Scientist: This site on acylphosphatase sets an aromatic loop residue and several aliphatic side chains beside a helix bearing both positive and negative charges. A binder has to cover the greasy parts without stranding those charges away from water. Ours is a nanobody.

The target sequence is: MPRLHLRIRGHVQGVFFRVSAVEQALDLRLTGWVRNRNDGSIEIVAEGPEDSLAALRAWCEHGPPGADVQGIEESEDAPTGKFEDFTVRSNV

The starting nanobody is: EVQLVESGGGLVQPGRSLTLSCAASGFPVSTNPMGWYRQAPGKQRELVAAIVGRIILYADSVKGRFTISRDNAKNSIYLQMNSLRPEDTALYYCAAVVPAGNELYWGQGTQVTVSS

Structure prediction before any mutation:
């Protein structure tokens, strides 16, 4: 199953990024999660069809209005597991 | 044009309930990210609840006690706050993201104080 693991930097917390990301992922029929990190970044893990993952990745370049995305790091060491929905996880 | 007006705050005893209201103008509440943030003295502003389309998100500290809702006809969102605790004491802000102007908008805030 294709998987995407992103770390998103910039002015991305406090701007409804997480709830907007959940809406985007569910509309794309992706599973996974999003969370805030203590360093000010947003972390996303998503699983699903490659085209849907590419669409989520593209949306994250800008995020919701009010966000100022300054960089995205993509990783291949995404957490393992099968997800049944797309949720917000506790901050770390 | 864009305006968010909060109301419903006040002083209440622990265990009681309050309903906050946020009337929006200049944009429809039905399609834009909206929610409630709060800021306690000496603390950073934190998300309480958010609503975007059909998606609702709560902070862990309020799940099961607070409920966000939307009334498209009144162009308003609400926060029903049940089982209030002293740690819920804060200035509560309505916030929205509006595509025109690509900006985050804030209301003036409404004070909630929970004290015996």
């Amino acid at each position: 199953m294709p998987r995407l693991h992103l770390r998103i930097r910039g002015h991305v917390q406090g701007v409804f990024f997480r709830v907007s990301a959940v809406e985007q992922a569910l509309d794309l029929r992706l599973t996974g999660w999003v969370r805030n990190r203590n360093d000010g970044s947003i972390e996303i893990v998503a699983e699903g069809p490659e085209d849907s993952l590419a669409a989520l990745r593209a949306w994250c370049e800008h995020g919701p209005p009010g966000a100022d995305v300054q960089g995205i790091e993509e990783s291949e060491d995404a957490p393992t597991g099968k997800f049944e929905d797309f949720t917000v996880r506790s901050n770390v | 044009e864009v305006q968010l007006v909060e109301s419903g705050g006040g002083l209440v005893q622990p265990g009681r309930s309050l309903t906050l209201s946020c009337a929006a103008s200049g944009f429809p509440v039905s399609t834009n990210p909206m929610g409630w943030y709060r800021q306690a003295p000496g603390k950073q502003r934190e998300l309480v609840a958010a609503i975007v389309g059909r998606i609702i998100l709560y902070a862990d500290s309020v799940k099961g006690r607070f409920t966000i809702s939307r009334d498209n006809a009144k162009n308003s969102i609400y926060l029903q706050m049940n089982s209030l605790r002293p740690e819920d004491t804060a200035l509560y802000y309505c916030a929205a993201v509006v595509p025109a102007g690509n900006e985050l908008y804030w209301g003036q805030g409404t004070q909630v104080t929970v004290s015996s």

Colleague: Every structure and outcome we discuss is computed, not measured. Numbering runs sequentially along each chain, with no antibody scheme. At the start, binder Pro33, Tyr37, Ala50, Ala95, Val97 and Leu104 surround target Phe16, while CDR2 lies against the helix. Each trial alters the parent sequence, meaning the best nanobody so far.

Scientist: The first trial changes Met34 to Phe, Ile55 to Asp and Leu104 to Phe. Met34 in CDR1 grazes target Phe16, Ile55 in CDR2 rests on target Val19, Val22 and Glu23, and Leu104 in CDR3 covers target Val15 and Phe16. Is this variant predicted to bind more strongly than the parent sequence?

Colleague: No, far more weakly, and it has no reliable placement. Asp55 would put a negative charge beside the target's valines and Glu23, a plausible penalty, though any of the three could be responsible.

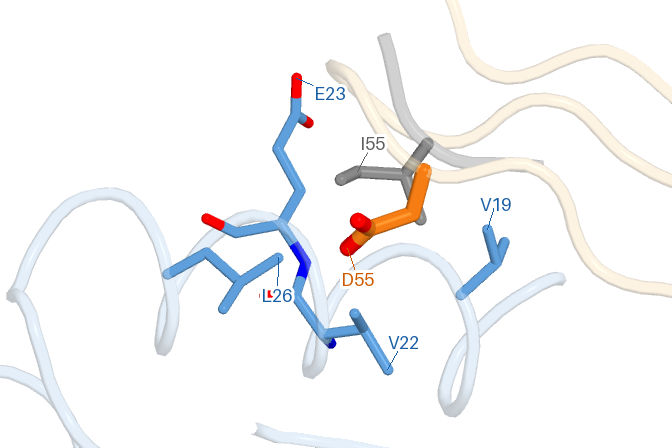
Ile55 to Asp laid onto the parent's pose, with the old side chain gray, the new one orange, and target Val19, Val22, Glu23 and Leu26 blue. Here and below, any dashes link polar atoms that lie close in one sampled model; the discussion ignores those that don't recur across predictions.

Scientist: Gly53 in CDR2 just brushes target Glu23. Does predicted binding get worse or better with Gly53 to Ser?

Colleague: Most likely neither, so the parent sequence stays. Serine makes the same faint contact, suggesting room for a small side chain but little for it to do.

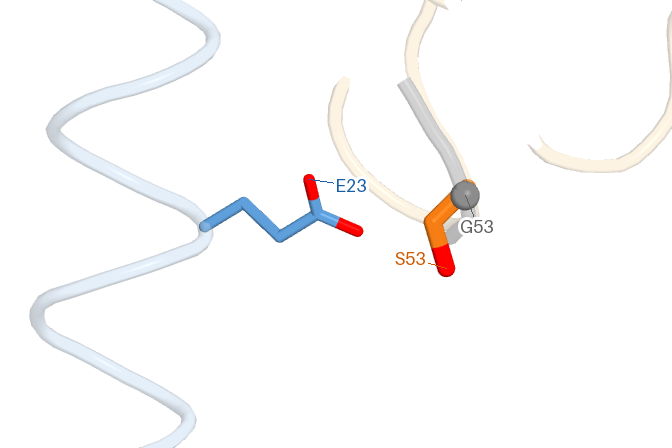
Gly53 to Ser, beside target Glu23.

Scientist: Take Gly35 to Glu, Asn102 to Ser and Leu104 to Ile. Gly35 in CDR1 lightly meets target Phe16, Asn102 in CDR3 skims target Pro65 and Gly66, and Leu104 covers target Val15 and Phe16. Does the set help, hurt or make no difference?

Colleague: It hurts predicted binding badly, leaving no dependable pose. Glutamate may force charge and bulk against the target's aromatic ring, but its effect is not isolated.

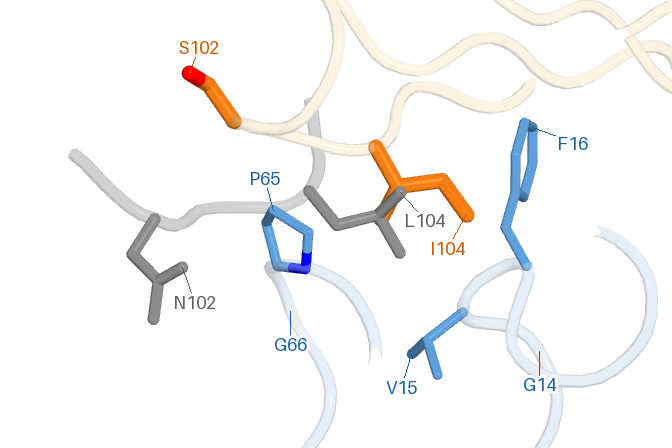
Leu104 to Ile and Asn102 to Ser, with target Val15, Phe16, Pro65 and Gly66.

Scientist: Next come Val52 to Pro, Leu57 to His and Leu104 to Glu. In CDR2, Val52 contacts target Val19 and Glu23, and Leu57 contacts target Arg18 and Val88. Leu104 lies over target Val15 and Phe16. Does this sacrifice binding strength?

Colleague: Yes, predicted strength falls, and the pose is uncertain. Three hydrophobic contact residues change at once. Proline may also distort CDR2, and glutamate is costly to bury against nonpolar groups.

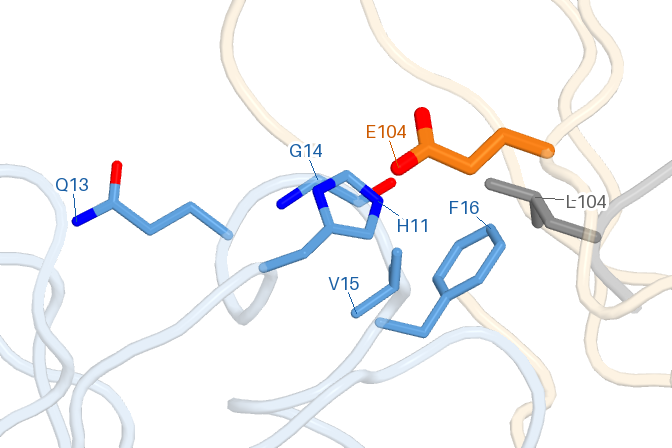
Leu104 to Glu, with target His11, Gln13, Gly14, Val15 and Phe16.

Scientist: Now Pro33 to Met, Gly35 to Phe and Pro99 to Ser. Pro33 in CDR1 sits against target Phe16, Gly35 grazes that ring, and Pro99 in CDR3 brushes target Pro65. Might this variant bind more poorly?

Colleague: Yes, much poorer binding is expected. With no trustworthy pose, I can only suggest that the larger side chains at 33 and 35 fill space the target's ring needs.

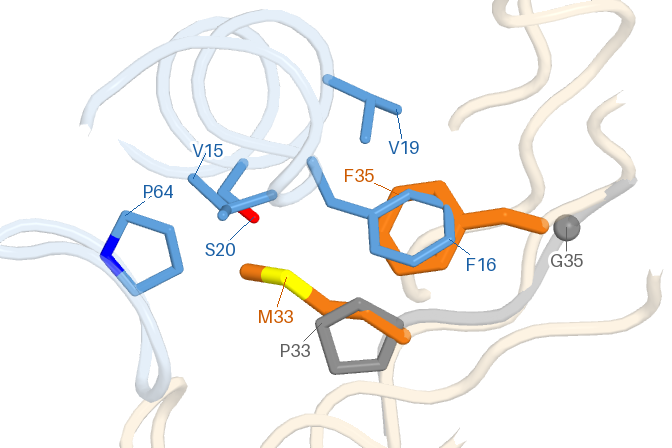
Pro33 to Met and Gly35 to Phe laid onto the parent's pose, with target Val15, Phe16, Val19, Ser20 and Pro64.

Scientist: Arg54 in CDR2 forms a salt bridge with target Asp27. Compared with the parent sequence, does Arg54 to Trp improve binding?

Colleague: No, predicted binding is on a par, and arginine stays. Tryptophan gives up the salt bridge and leans on target Leu26. Exposed salt bridges are often worth little, so a hydrophobic contact may be a fair exchange.

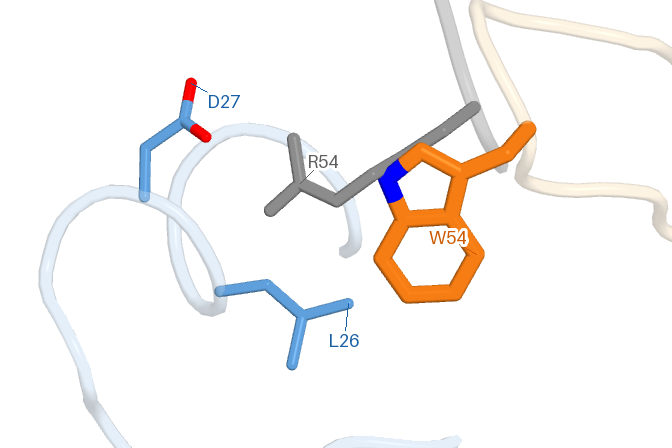
Arg54 to Trp, with target Leu26 and Asp27.

Scientist: Consider Pro33 to Ile, Gly35 to Glu and Val52 to Leu. Pro33 and, faintly, Gly35 touch target Phe16, while Val52 meets target Val19 and Glu23. Is this a stronger binder?

Colleague: No, it is predicted to be far weaker, with no settled placement. Every variant that enlarges Gly35 has fared very badly, which suggests tight space there, although each carries other substitutions.

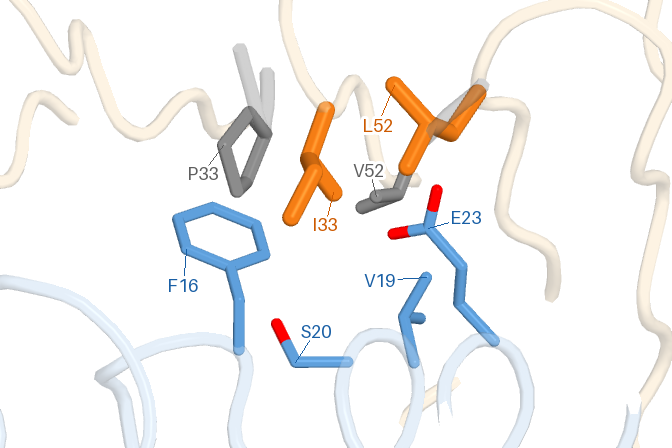
Pro33 to Ile and Val52 to Leu, with target Phe16, Val19, Ser20 and Glu23.

Scientist: What about Gly53 to Asp, Arg54 to Phe and Leu57 to Asp? Gly53 skims target Glu23, Arg54 pairs with target Asp27, and Leu57 rests on target Arg18 and Val88. Is binding expected to get worse or better?

Colleague: Most likely neither, so none is kept. Asp57 forms a salt bridge with target Arg18 and still touches Val88, while Phe54 and Ile55 reach target Leu26. Those gains may be offset by the lost Arg54 bridge and by Asp53 sitting near the like charge of target Glu23.

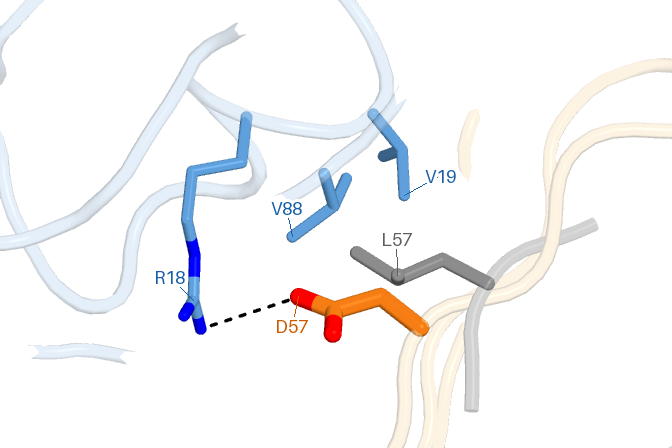
Leu57 to Asp, with target Arg18, Val19 and Val88.

Scientist: Starting from those same contacts, rate Gly53 to Ser, Arg54 to Lys and Leu57 to Ser: helps, hurts or neutral?

Colleague: It hurts in the prediction, and the new contacts cannot be trusted. Ser53 alone is neutral and position 54 tolerates other residues, so I suspect Ser57, which offers neither leucine's hydrophobic surface nor aspartate's charge.

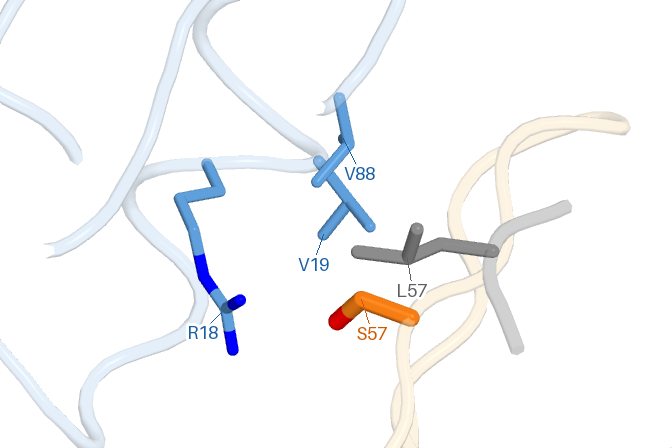
Leu57 to Ser, with target Arg18, Val19 and Val88.

Scientist: Ala95, at the base of CDR3, touches target Phe16. Does Ala95 to Val sacrifice binding strength?

Colleague: No, predicted strength is preserved. Valine meets the same ring, so the extra bulk seems tolerated without benefit. The parent sequence is still the starting one.

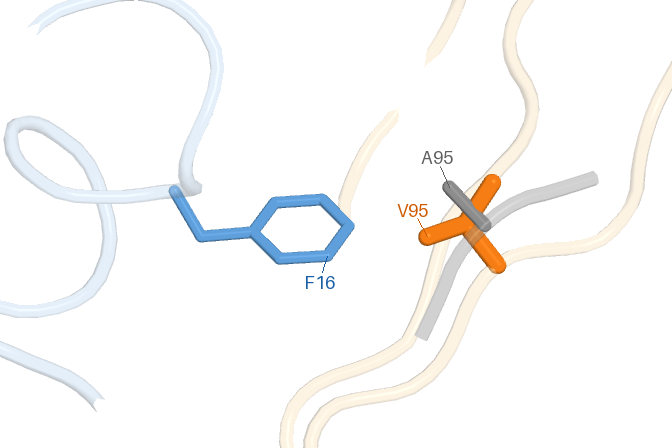
Ala95 to Val, beside target Phe16.

Scientist: Pro33 also lies against target Phe16. Might Pro33 to Val be expected to bind more poorly?

Colleague: No, it is predicted to bind far better, and it becomes the parent sequence. Val33 keeps the ring contact. In the binder's framework, Tyr37 gains a hydrogen bond to the backbone of target Phe16, and Leu47 now touches that residue too. Ile55 reaches target Leu26, while Val52 and Ile55 let go of target Val19. Valine apparently lets the whole interface settle more snugly around the ring.

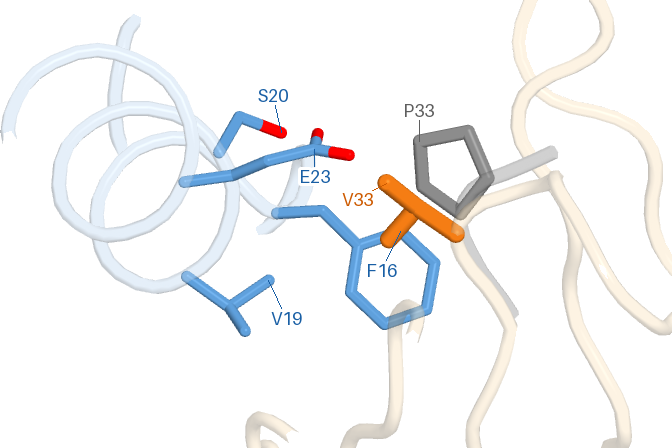
Pro33 to Val, with target Phe16, Val19, Ser20 and Glu23.

Scientist: With Val33 now against target Phe16, does Val33 to His improve on the parent sequence?

Colleague: No, predicted binding declines sharply, so valine stays. His33 trades the ring contact for a hydrogen bond to target Ser20. Binder Val52 and Leu57 gain target Val19, but Leu47 loses target Phe16, and Ile55 loses target Val22 and Leu26. The hydrogen bond probably cannot repay the disturbed hydrophobic fit.

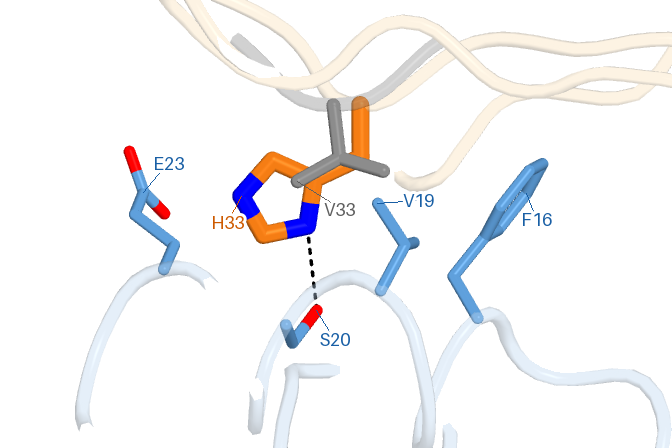
Val33 to His, with target Phe16, Val19, Ser20 and Glu23.

Scientist: In CDR3, take Val97 to Ile, Pro99 to Lys and Asn102 to Gly. Val97 contacts target Phe16 and Pro65, and the other two only graze that proline. Is this variant a stronger binder?

Colleague: Yes, it is predicted to be stronger, and all three carry forward. Ile97 keeps the same partners, Gly102 stays marginal, and Lys99 forms a salt bridge with target Glu23. That pairing is the likeliest reason, though it is not tested alone.

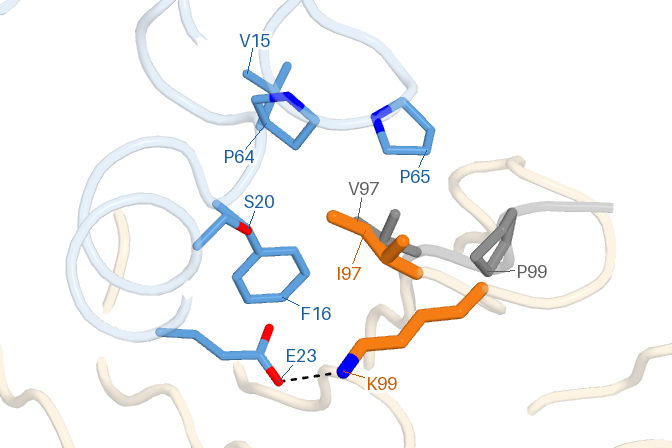
Val97 to Ile and Pro99 to Lys, with target Phe16, Glu23 and Pro65.

Scientist: Leu104 now covers target Val15, Phe16 and Gly66. Does predicted binding get worse or better with Leu104 to Ile?

Colleague: Worse, most likely. Isoleucine touches target Val15, Pro65 and Gly66 but loses Phe16. It is the same size as leucine, so branching closer to the backbone seems to be what keeps it off the ring.

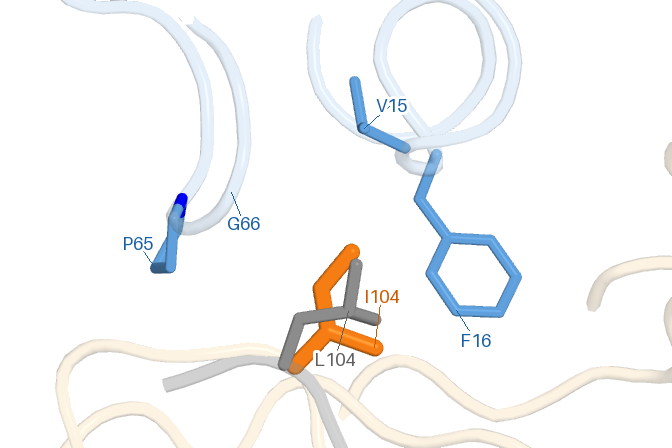
Leu104 to Ile, with target Val15, Phe16, Pro65 and Gly66.

Scientist: Next are Val33 to Leu, Ile55 to Gly and Gly102 to Ile. Val33 meets target Phe16, Ile55 lies along target Val22, Glu23 and Leu26, and Gly102 brushes target Pro65. How do you rate the set?

Colleague: It hurts predicted binding greatly, and no credible pose emerges. Glycine removes a side chain that covers the helix, and Leu33 may crowd the ring, but their shares cannot be separated.

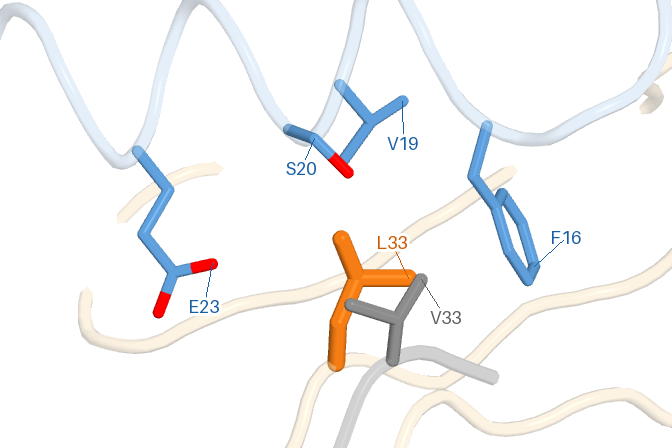
Val33 to Leu, with target Phe16, Val19, Ser20 and Glu23.

Scientist: Now Ile97 to Thr, Gly101 to Leu and Gly102 to Asn, all in CDR3. Ile97 contacts target Phe16 and Pro65, Gly101 has no lasting partner, and Gly102 skims target Pro65. Is binding strength sacrificed?

Colleague: No, predicted strength improves, and this becomes the parent sequence. Thr97 keeps both partners, Leu101 finds no regular one, and Asn102 remains peripheral. The contacts do not explain the gain.

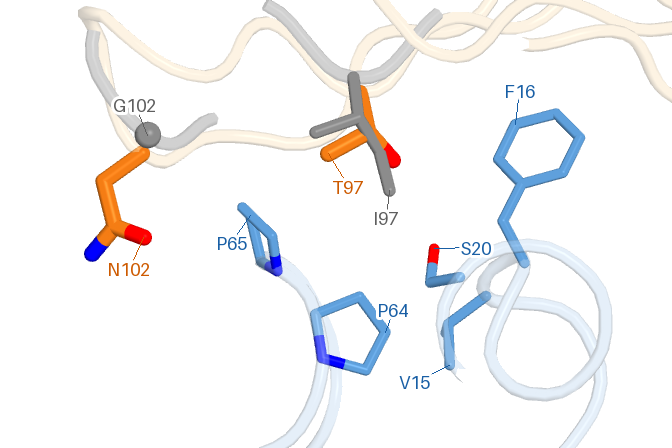
Ile97 to Thr and Gly102 to Asn, with target Val15, Phe16, Ser20, Pro64 and Pro65.

Scientist: Val52 now rests on target Glu23. Might Val52 to Leu bind more poorly?

Colleague: Yes, poorer binding is expected, so valine stays. Leucine keeps target Glu23 and adds Val19, so lost contacts are not the explanation. The longer side chain may fit awkwardly against the helix.

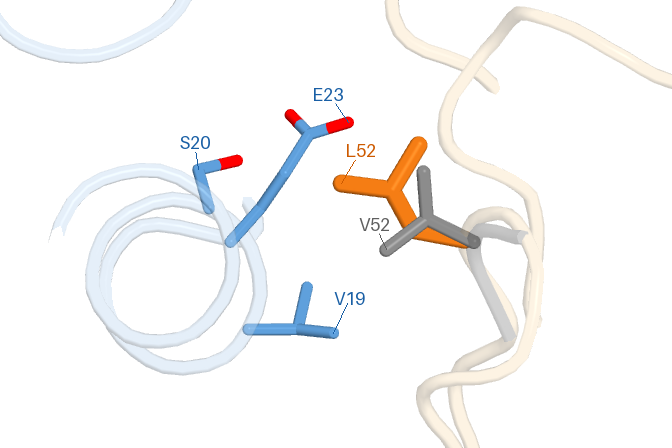
Val52 to Leu, with target Val19, Ser20 and Glu23.

Scientist: Leu104 still covers target Val15, Phe16 and Gly66. Compared with the parent sequence, does Leu104 to Val improve binding?

Colleague: No, predicted binding declines. Valine loses those partners and touches only target Pro65. Like isoleucine, it branches near the backbone and apparently cannot reach the ring.

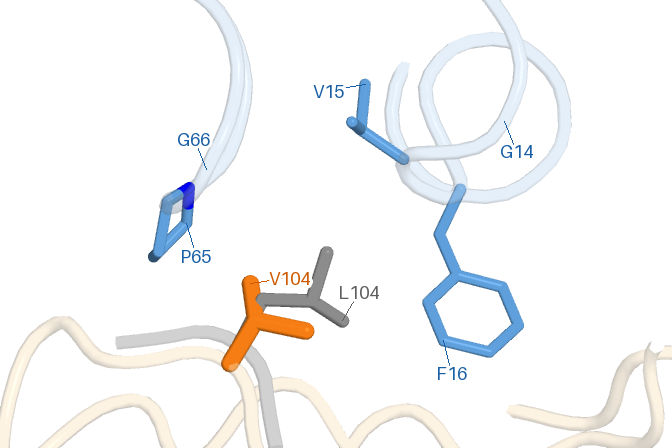
Leu104 to Val, with target Gly14, Val15, Phe16, Pro65 and Gly66.

Scientist: Which design is best overall?

Colleague: The one that differs from the start by Pro33 to Val, Val97 to Thr, Pro99 to Lys and Gly101 to Leu, with Asn102 restored. It is predicted to bind far better than the start, and its interface is modelled with confidence.

Its sequence is: EVQLVESGGGLVQPGRSLTLSCAASGFPVSTNVMGWYRQAPGKQRELVAAIVGRIILYADSVKGRFTISRDNAKNSIYLQMNSLRPEDTALYYCAATVKALNELYWGQGTQVTVSS

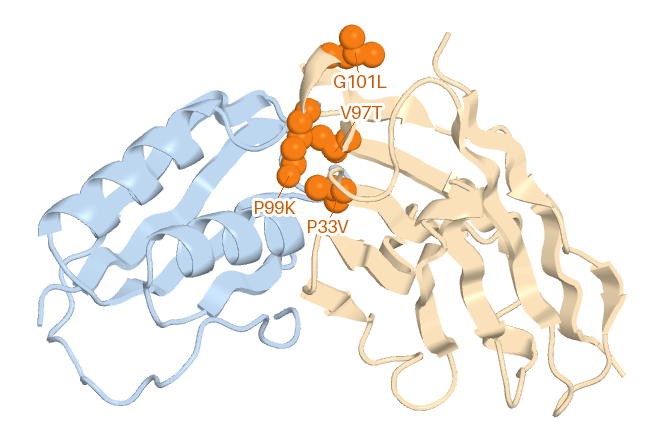
The final complex, with the target pale blue, the binder pale orange, and side chains that differ from the start as orange spheres.

Scientist: So what does this target want from a binder?

Colleague: The predictions favor a close-fitting, mostly hydrophobic pocket for target Phe16, lined by binder Val33, Tyr37, Leu47, Ala50, Ala95, Thr97 and Leu104, with Tyr37 hydrogen bonding to the target backbone. The clearest preferences are compact valine at 33 and leucine's reach at 104.

Along the helix, they favor valine at binder position 52 and, less certainly, hydrophobic Ile55 and a Lys99 that pairs with target Glu23. At the edge, binder Leu57 covers target Val19 and Val88, and binder Asp60 hydrogen bonds to target Ser90. Binder positions 53, 54 and 95 allow some variety.

They disfavor histidine at 33, leucine at 52, and isoleucine or valine at 104. Enlarging Gly35 or stripping Ile55 of its hydrophobic side chain also looks unfavorable, although that evidence comes only from combined substitutions.